Nanobody design against a Lactobacillus paragasseri epimerase/dehydratase family protein

The target was an NAD-dependent epimerase/dehydratase family protein from Lactobacillus paragasseri, and the sequence used may represent one domain of it. The site comprised a helical stretch from T55 to R63, strand residues I6 and A69 to F73, and loop residues I52, E53, I67 and D68.

Target sequence: MRVLVIGGAGYIGSHAVRKLIEKGNDVVVLDSLYTGHRKAVDKKAKFYQGDIEDTNLVSKILRDENIDAVMHFAAY

Starting nanobody: QVQLVESGGGVVQPGRSLRLSCAASGSISSIILPGWYRQAPGKQRELVASIFTLVDSTNYADSVKGRFTISRDNSKNTMYLQMNSLKPEDTAVYYCYAISFRRTGGLWVGRHDYWGQGTQVTVSS

Folding the sequences together gives this model.
């Protein structure tokens, strides 16, 4: 699957990203980096810096990255 | 099978209003990115407005901001586009679309993309 992980640069989200990649999935991460850290994101994941409320960005990701599944972690 | 059905298109004079509706004729388990596109003759299809339902945020094309409003009624599986202060350049076929996922715990899977057949909006004197 190609999975969008919203909040994937946070503590919990970055662990989920790594596990998804280990299971053979393609991962796309959206994170504002308000509390998350880019260095926590597995290098195999495609990264977008942005806010979940940026509807234009989310729409582009969902269409352009061929997203099959979404995971959402709280971004606080 | 799910179908999206648009209604409310028509011919109106500049400065008037129209309200478009988009109803799901079947059951959609979870719609994440419902919205409206339009295509004028000789132009590419463009996004007009959308809702990201996970946080209820909206996006509008710059050409329609302040004039158009997207909304939805979840109890009726219906989305709306209120179009005020219509201009000749708003003339187009308007398409309803949706991206849906099935929710399984904290995961949304089983993506489906739906497009309506389109409804004509014509703004002319």
């Amino acid at each position: 699957m190609r999975v969008l992980v919203i909040g994937g640069a946070g503590y919990i989200g970055s662990h989920a990203v790594r596990k998804l990649i280990e299971k053979g999935n393609d991962v796309v991460v959206l994170d504002s980096l308000y509390t998350g850290h880019r260095k926590a994101v597995d290098k195999k994941a495609k990264f977008y810096q942005g806010d979940i409320e940026d509807t234009n960005l989310v729409s582009k990701i969902l269409r352009d990255e061929n997203i099959d599944a979404v995971m959402h972690f709280a971004a606080y | 099978q799910v179908q999206l059905v648009e209604s409310g298109g028509g011919v109106v004079q500049p400065g008037r209003s129209l309200r478009l509706s988009c109803a799901a004729s079947g059951s959609i388990s979870s719609i994440i990115l419902p919205g409206w596109y339009r295509q004028a003759p000789g132009k590419q299809r463009e996004l007009v407005a959308s809702i990201f339902t996970l946080v209820d945020s909206t996006n509008y094309a710059d050409s329609v901001k302040g004039r158009f409003t997207i909304s939805r009624d979840n109890s009726k599986n219906t989305m709306y586009l209120q179009m005020n202060s219509l201009k000749p350049e708003d003339t187009a076929v308007y398409y309803c679309y949706a991206i849906s996922f099935r929710r399984t715990g904290g995961l949304w899977v089983g993506r489906h993309d739906y497009w309506g057949q389109g409804t004509q909006v014509t703004v002319s004197s």

Positions were numbered sequentially along each chain, without an antibody numbering scheme. Every structure and every effect on binding described here was predicted by computer, not measured.

In the starting model, the binder's CDR1 and CDR2 lay along the target's helix and the loop before it, while CDR3 met the strand around target V70. Each step mutated the template, meaning the best design so far, and was judged against it.

Step 1. The binder received S to Y at position 50, F to Y at position 52 and R to V at position 111, and computed binding went down sharply. The variant could not be placed reliably on the target. In the template, S50 had only grazed target T55, F52 had rested against target I52, T55 and V58, and R111 had hydrogen-bonded to the target backbone at L62 and I67. Valine could not supply those bonds, and the tyrosines may have crowded the helix, but the effects could not be separated. The template was kept.

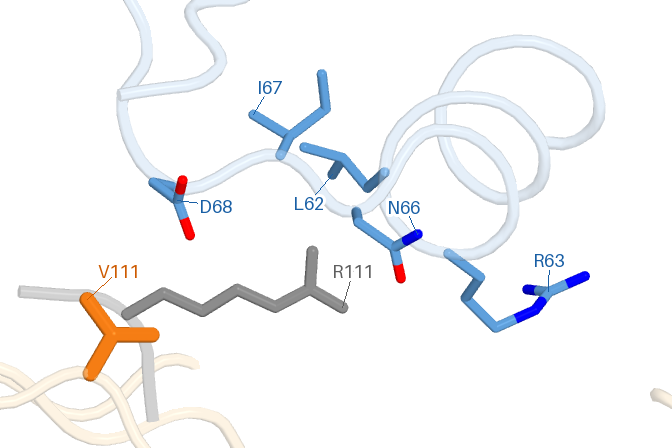
R to V at position 111, laid onto the earlier design's pose near target L62, I67 and D68, with the old side chain gray, the new one orange and target residues blue. Only one of the repeated predictions is pictured each time, with dashes for its possible hydrogen bonds; the text goes by what most predictions agree on, which may be fewer bonds.

Step 2. With S to D at position 50, V to A at position 55 and G to N at position 106, computed binding went up. In CDR2, D50 gained a hydrogen bond to target S59 and a salt bridge with target R63, while A55 preserved valine's contacts with target I52 and E53. In CDR3, where glycine had scarcely met the target, N106 paired backbone to backbone with target H72 and made a further hydrogen bond to that backbone. The new polar contacts plausibly helped, though no single mutation could be credited. All three were carried forward.

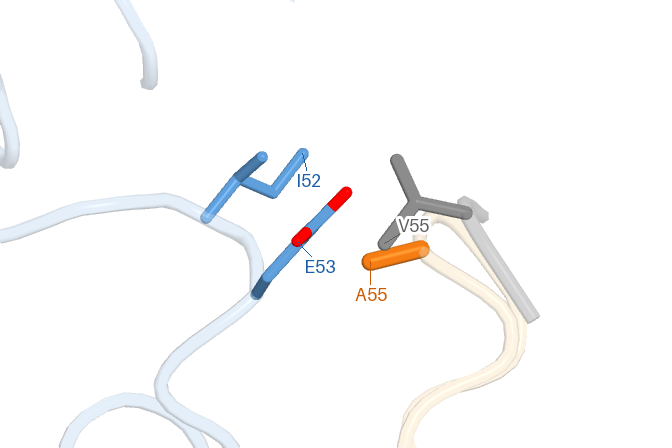
V to A at position 55, beside target I52 and E53.

Step 3. Changing L to F at position 54 and G to F at position 110 sent computed binding down. Binder L54 had lightly touched target I6 and H72, and the larger ring packed against both and against target V70. Position 110 stayed at the fringe of target D68. The added contact did not explain the loss, although replacing a flexible glycine might have strained CDR3. Neither mutation was kept.

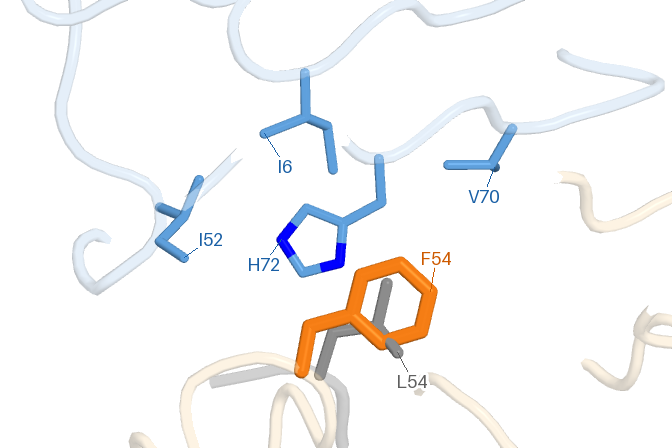
L to F at position 54, with target I6, I52, V70 and H72.

Step 4. Computed binding went down with T to S at position 58, F to W at position 101 and L to R at position 107. Binder S58 lacked the backbone hydrogen bond that threonine had made to target T55. W101 still lay against target D68, A69 and V70, and R107 against target M71, but binder R111 lost its packing on target D68. The lost contacts, or a charge placed beside a nonpolar methionine, could have been responsible. The template stood.

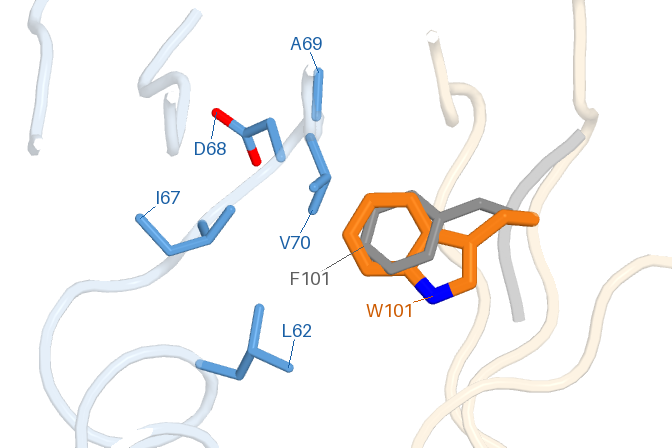
F to W at position 101, near target D68, A69 and V70.

Step 5. The mutations were T to Q at position 58, F to G at position 101 and N to W at position 106, and computed binding went down. Binder Q58 retained the backbone bond to target T55, but glycine gave up all of F101's packing. W106 kept the backbone pairing with target H72 and lost asparagine's additional bond. These losses probably outweighed a new contact between binder W108 and target A69. The variant was discarded.

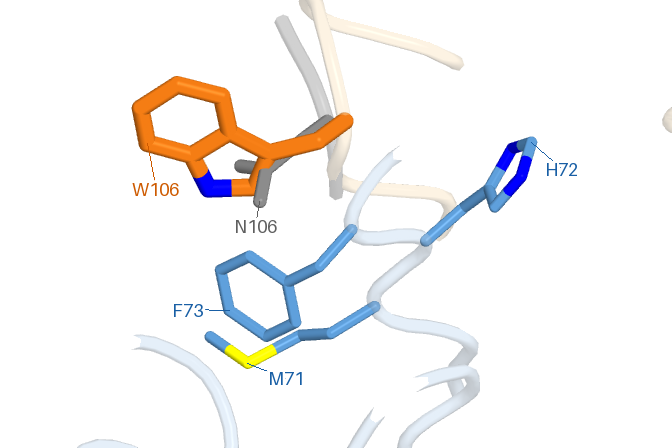
N to W at position 106, beside target M71, H72 and F73.

Step 6. After F to Q at position 101 and G to E at position 110, computed binding went down. Binder Q101 traded the ring's packing on target D68, A69 and V70 for a hydrogen bond to the D68 backbone, perhaps a poor exchange on a partly nonpolar patch. E110 hardly reached target D68, though it brought a like charge nearby. Both mutations were dropped.

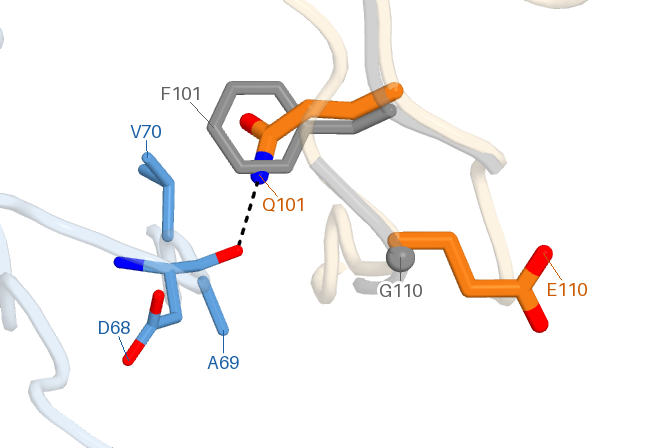
F to Q at position 101 and G to E at position 110, with target D68, A69 and V70.

Step 7. A lone mutation, V to I at position 109, left computed binding about the same. The binder's valine had skimmed target D68 and A69, and isoleucine's extra carbon brought it against A69. That small contact apparently added little, and valine stayed.

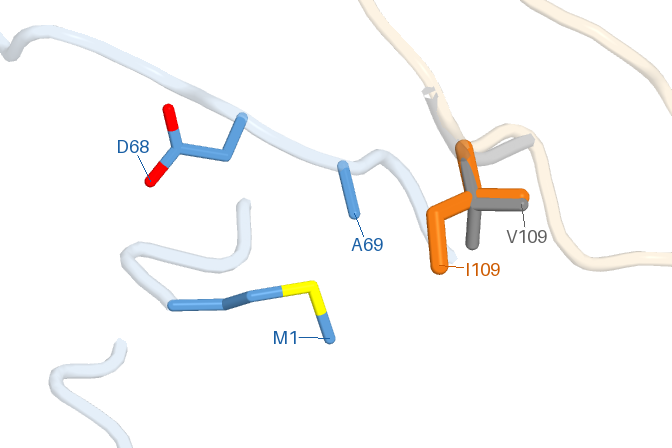
V to I at position 109, near target D68 and A69.

Step 8. When W to Y at position 108 was made alone, computed binding went up. Like tryptophan, binder Y108 paired its backbone with target V70 and packed against that residue. It no longer lay against target H72, which binder L54 now contacted instead. The smaller ring may have let CDR2 and CDR3 fit together better over the strand. Y108 joined the template.

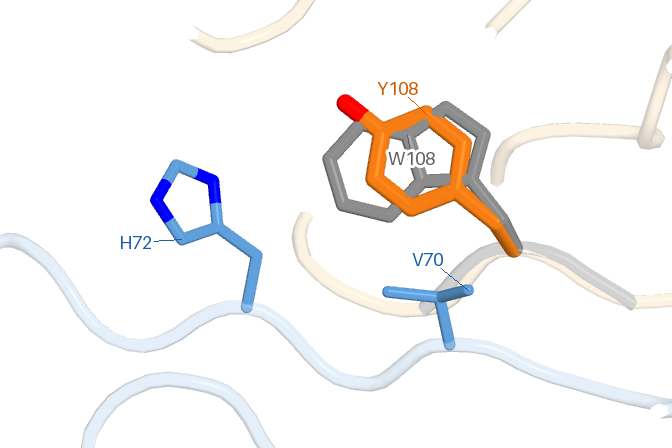
W to Y at position 108, with target V70 and H72.

Step 9. With N to P at position 106, computed binding went down. The binder's backbone pairing with target H72 survived, but the additional hydrogen bond disappeared, as it had with tryptophan. This suggested that asparagine's extra bond was useful, although proline's rigidity could also have hurt. N106 was retained.

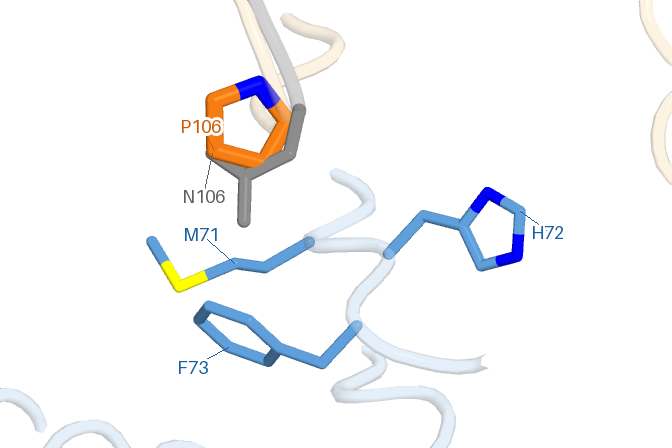
N to P at position 106, beside target M71, H72 and F73.

Step 10. Mutating R to P at position 111 drove computed binding far down, leaving no dependable model of the complex. Binder R111 had hydrogen-bonded to the target backbone at L62 and I67, where the helix gave way to a loop. Arginine suits such places because it can donate to several exposed carbonyls. Proline removed that ability and may also have distorted CDR3. The template was unchanged.

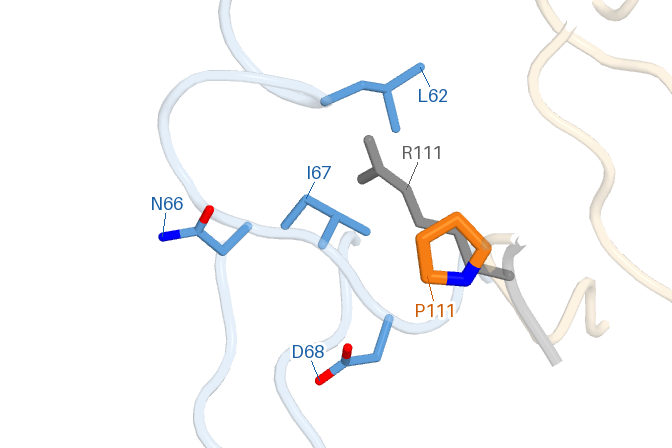
R to P at position 111, near target L62, I67 and D68.

Step 11. The pair L to P at position 33 and N to R at position 59 brought computed binding down steeply, and the binder's placement became uncertain. Both original residues had lain on the target helix, L33 against S59 and L62, and N59 against T55 and N56. Proline might have bent CDR1, or arginine might have been too long for its place. Neither was adopted.

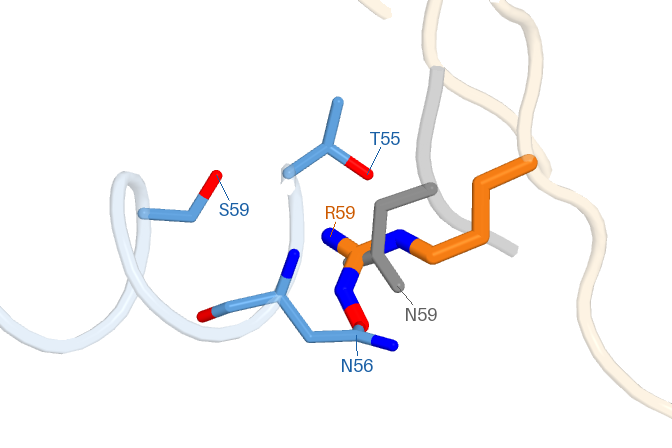
N to R at position 59, with target T55, N56 and S59.

Step 12. In CDR1, I to S at position 28 and I to L at position 32 were combined, and computed binding went up. Position 28 made no lasting target contact before or after. Binder I32 had only brushed target L62, whereas leucine, which branches farther from the backbone, packed against target V70. That nonpolar contact was the likelier cause, although it was not tested alone. Both mutations entered the template.

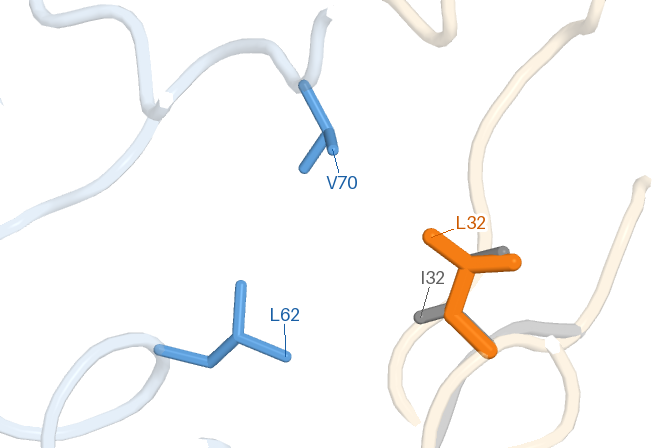
I to L at position 32, with target L62 and V70.

Step 13. Computed binding was essentially unchanged by S to T at position 30 and H to K at position 112. Neither binder position held a stable contact with the target in either form, which probably explained the indifference. The template remained as it was.

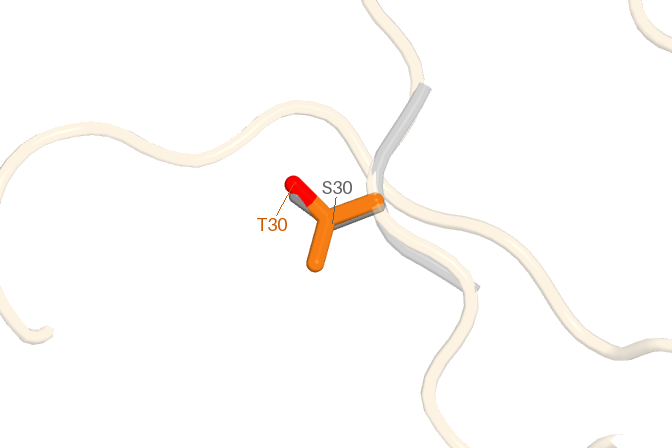
S to T at position 30, with no target residue close enough to be drawn.

Step 14. Replacing T with I at position 104 left computed binding about level. This CDR3 position stayed clear of the target, so the more hydrophobic side chain had no target surface to cover. Threonine was kept.

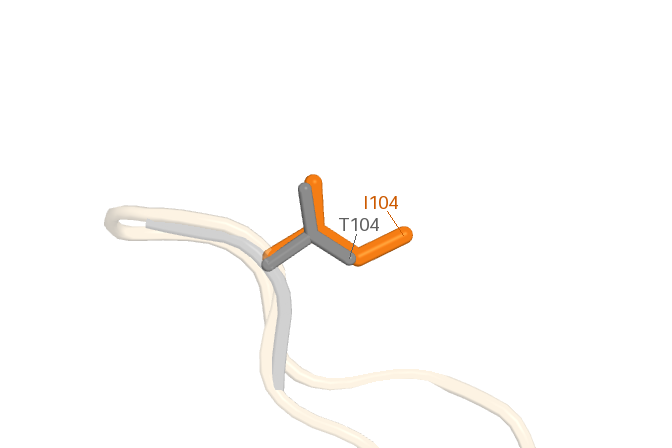
T to I at position 104, with no target residue near enough to show.

Step 15. The mutations D to S at position 50, A to V at position 55 and N to G at position 106 reversed step 2, and computed binding went down. Binder S50 lost the hydrogen bond to target S59, while V55 kept the contacts with target I52 and E53. G106 still paired with the target H72 backbone but lacked the additional bond. D50's salt bridge was already absent from this template, so the two lost hydrogen bonds offered the simpler explanation. The reversal was rejected.

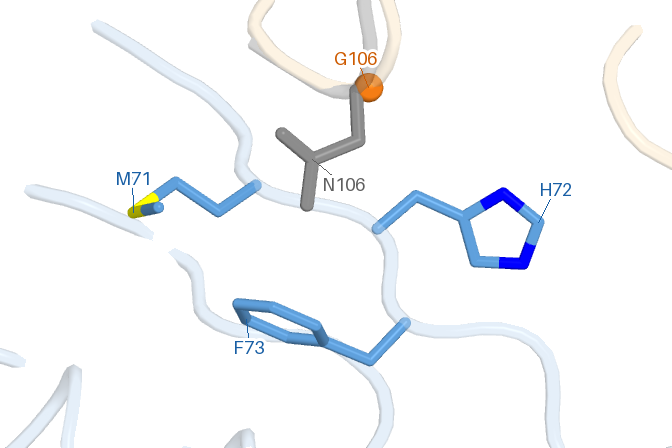
N to G at position 106, beside target M71, H72 and F73.

Step 16. Combining T to I at position 104 with V to I at position 109 made no real difference to computed binding. Binder I104 remained away from the target, and I109, like valine, only skimmed target D68 and A69. Neither was carried forward.

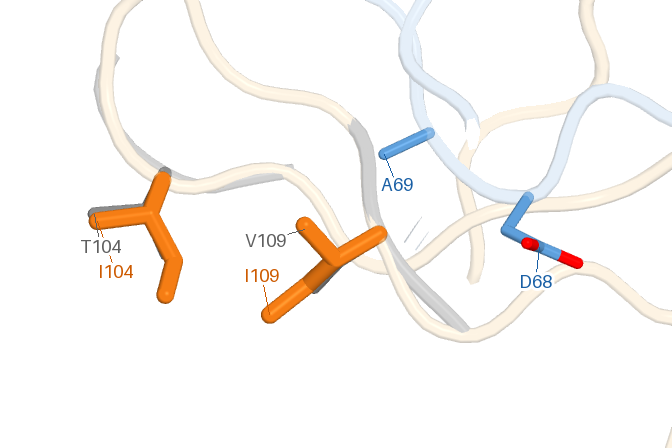
V to I at position 109 and T to I at position 104, with target D68 and A69.

Step 17. With V to I at position 109 alone, computed binding held steady. The packing on target A69 seen in step 7 did not recur, and the binder's contact there stayed marginal. Valine was retained.

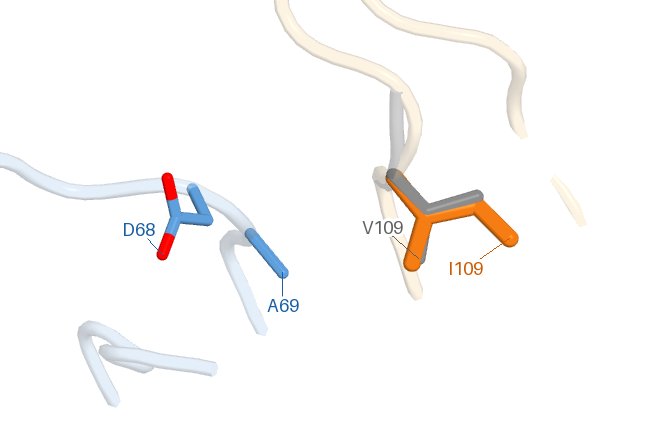
V to I at position 109, beside target D68 and A69.

The best design was the template reached in step 12, which differed from the start by S28, L32, D50, A55, N106 and Y108. Its computed binding was far above the starting design's, and its interface was predicted with confidence.

Final nanobody: QVQLVESGGGVVQPGRSLRLSCAASGSSSSILLPGWYRQAPGKQRELVADIFTLADSTNYADSVKGRFTISRDNSKNTMYLQMNSLKPEDTAVYYCYAISFRRTGNLYVGRHDYWGQGTQVTVSS

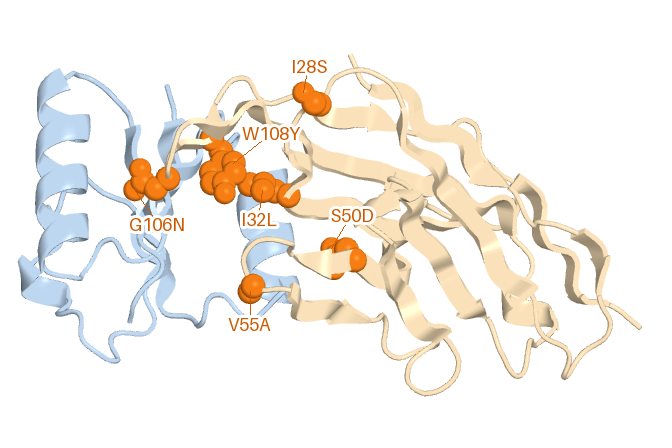
The final complex, with the target pale blue, the binder pale orange and the side chains that differ from the start as orange spheres.

Overall, the predictions favored a binder that gripped both the helix and the strand. On the helix side, binder L33 and F52 supplied nonpolar packing, A55 sufficed beside target I52 and E53, and small polar residues at 50, 57, 58 and 59 met target T55, N56 and S59. R111 held the target backbone beyond the helix. Along the strand, the favored arrangement gathered binder L32, F101 and Y108 around target V70, set L107 against target M71, and placed L54 and the hydrogen-bonding N106 at target H72. Tyrosine over tryptophan at 108 was the only gain traced to a single mutation.

The predictions argued against proline at 106 or 111. Less directly, because these mutations came in groups, they disfavored proline at 33, any replacement tried for F101 or G110, and larger side chains at 50, 52, 54 and 59 than those of the final design. The substitutions tried at 30, 104, 109 and 112, away from the target or at its edge, offered no computed benefit.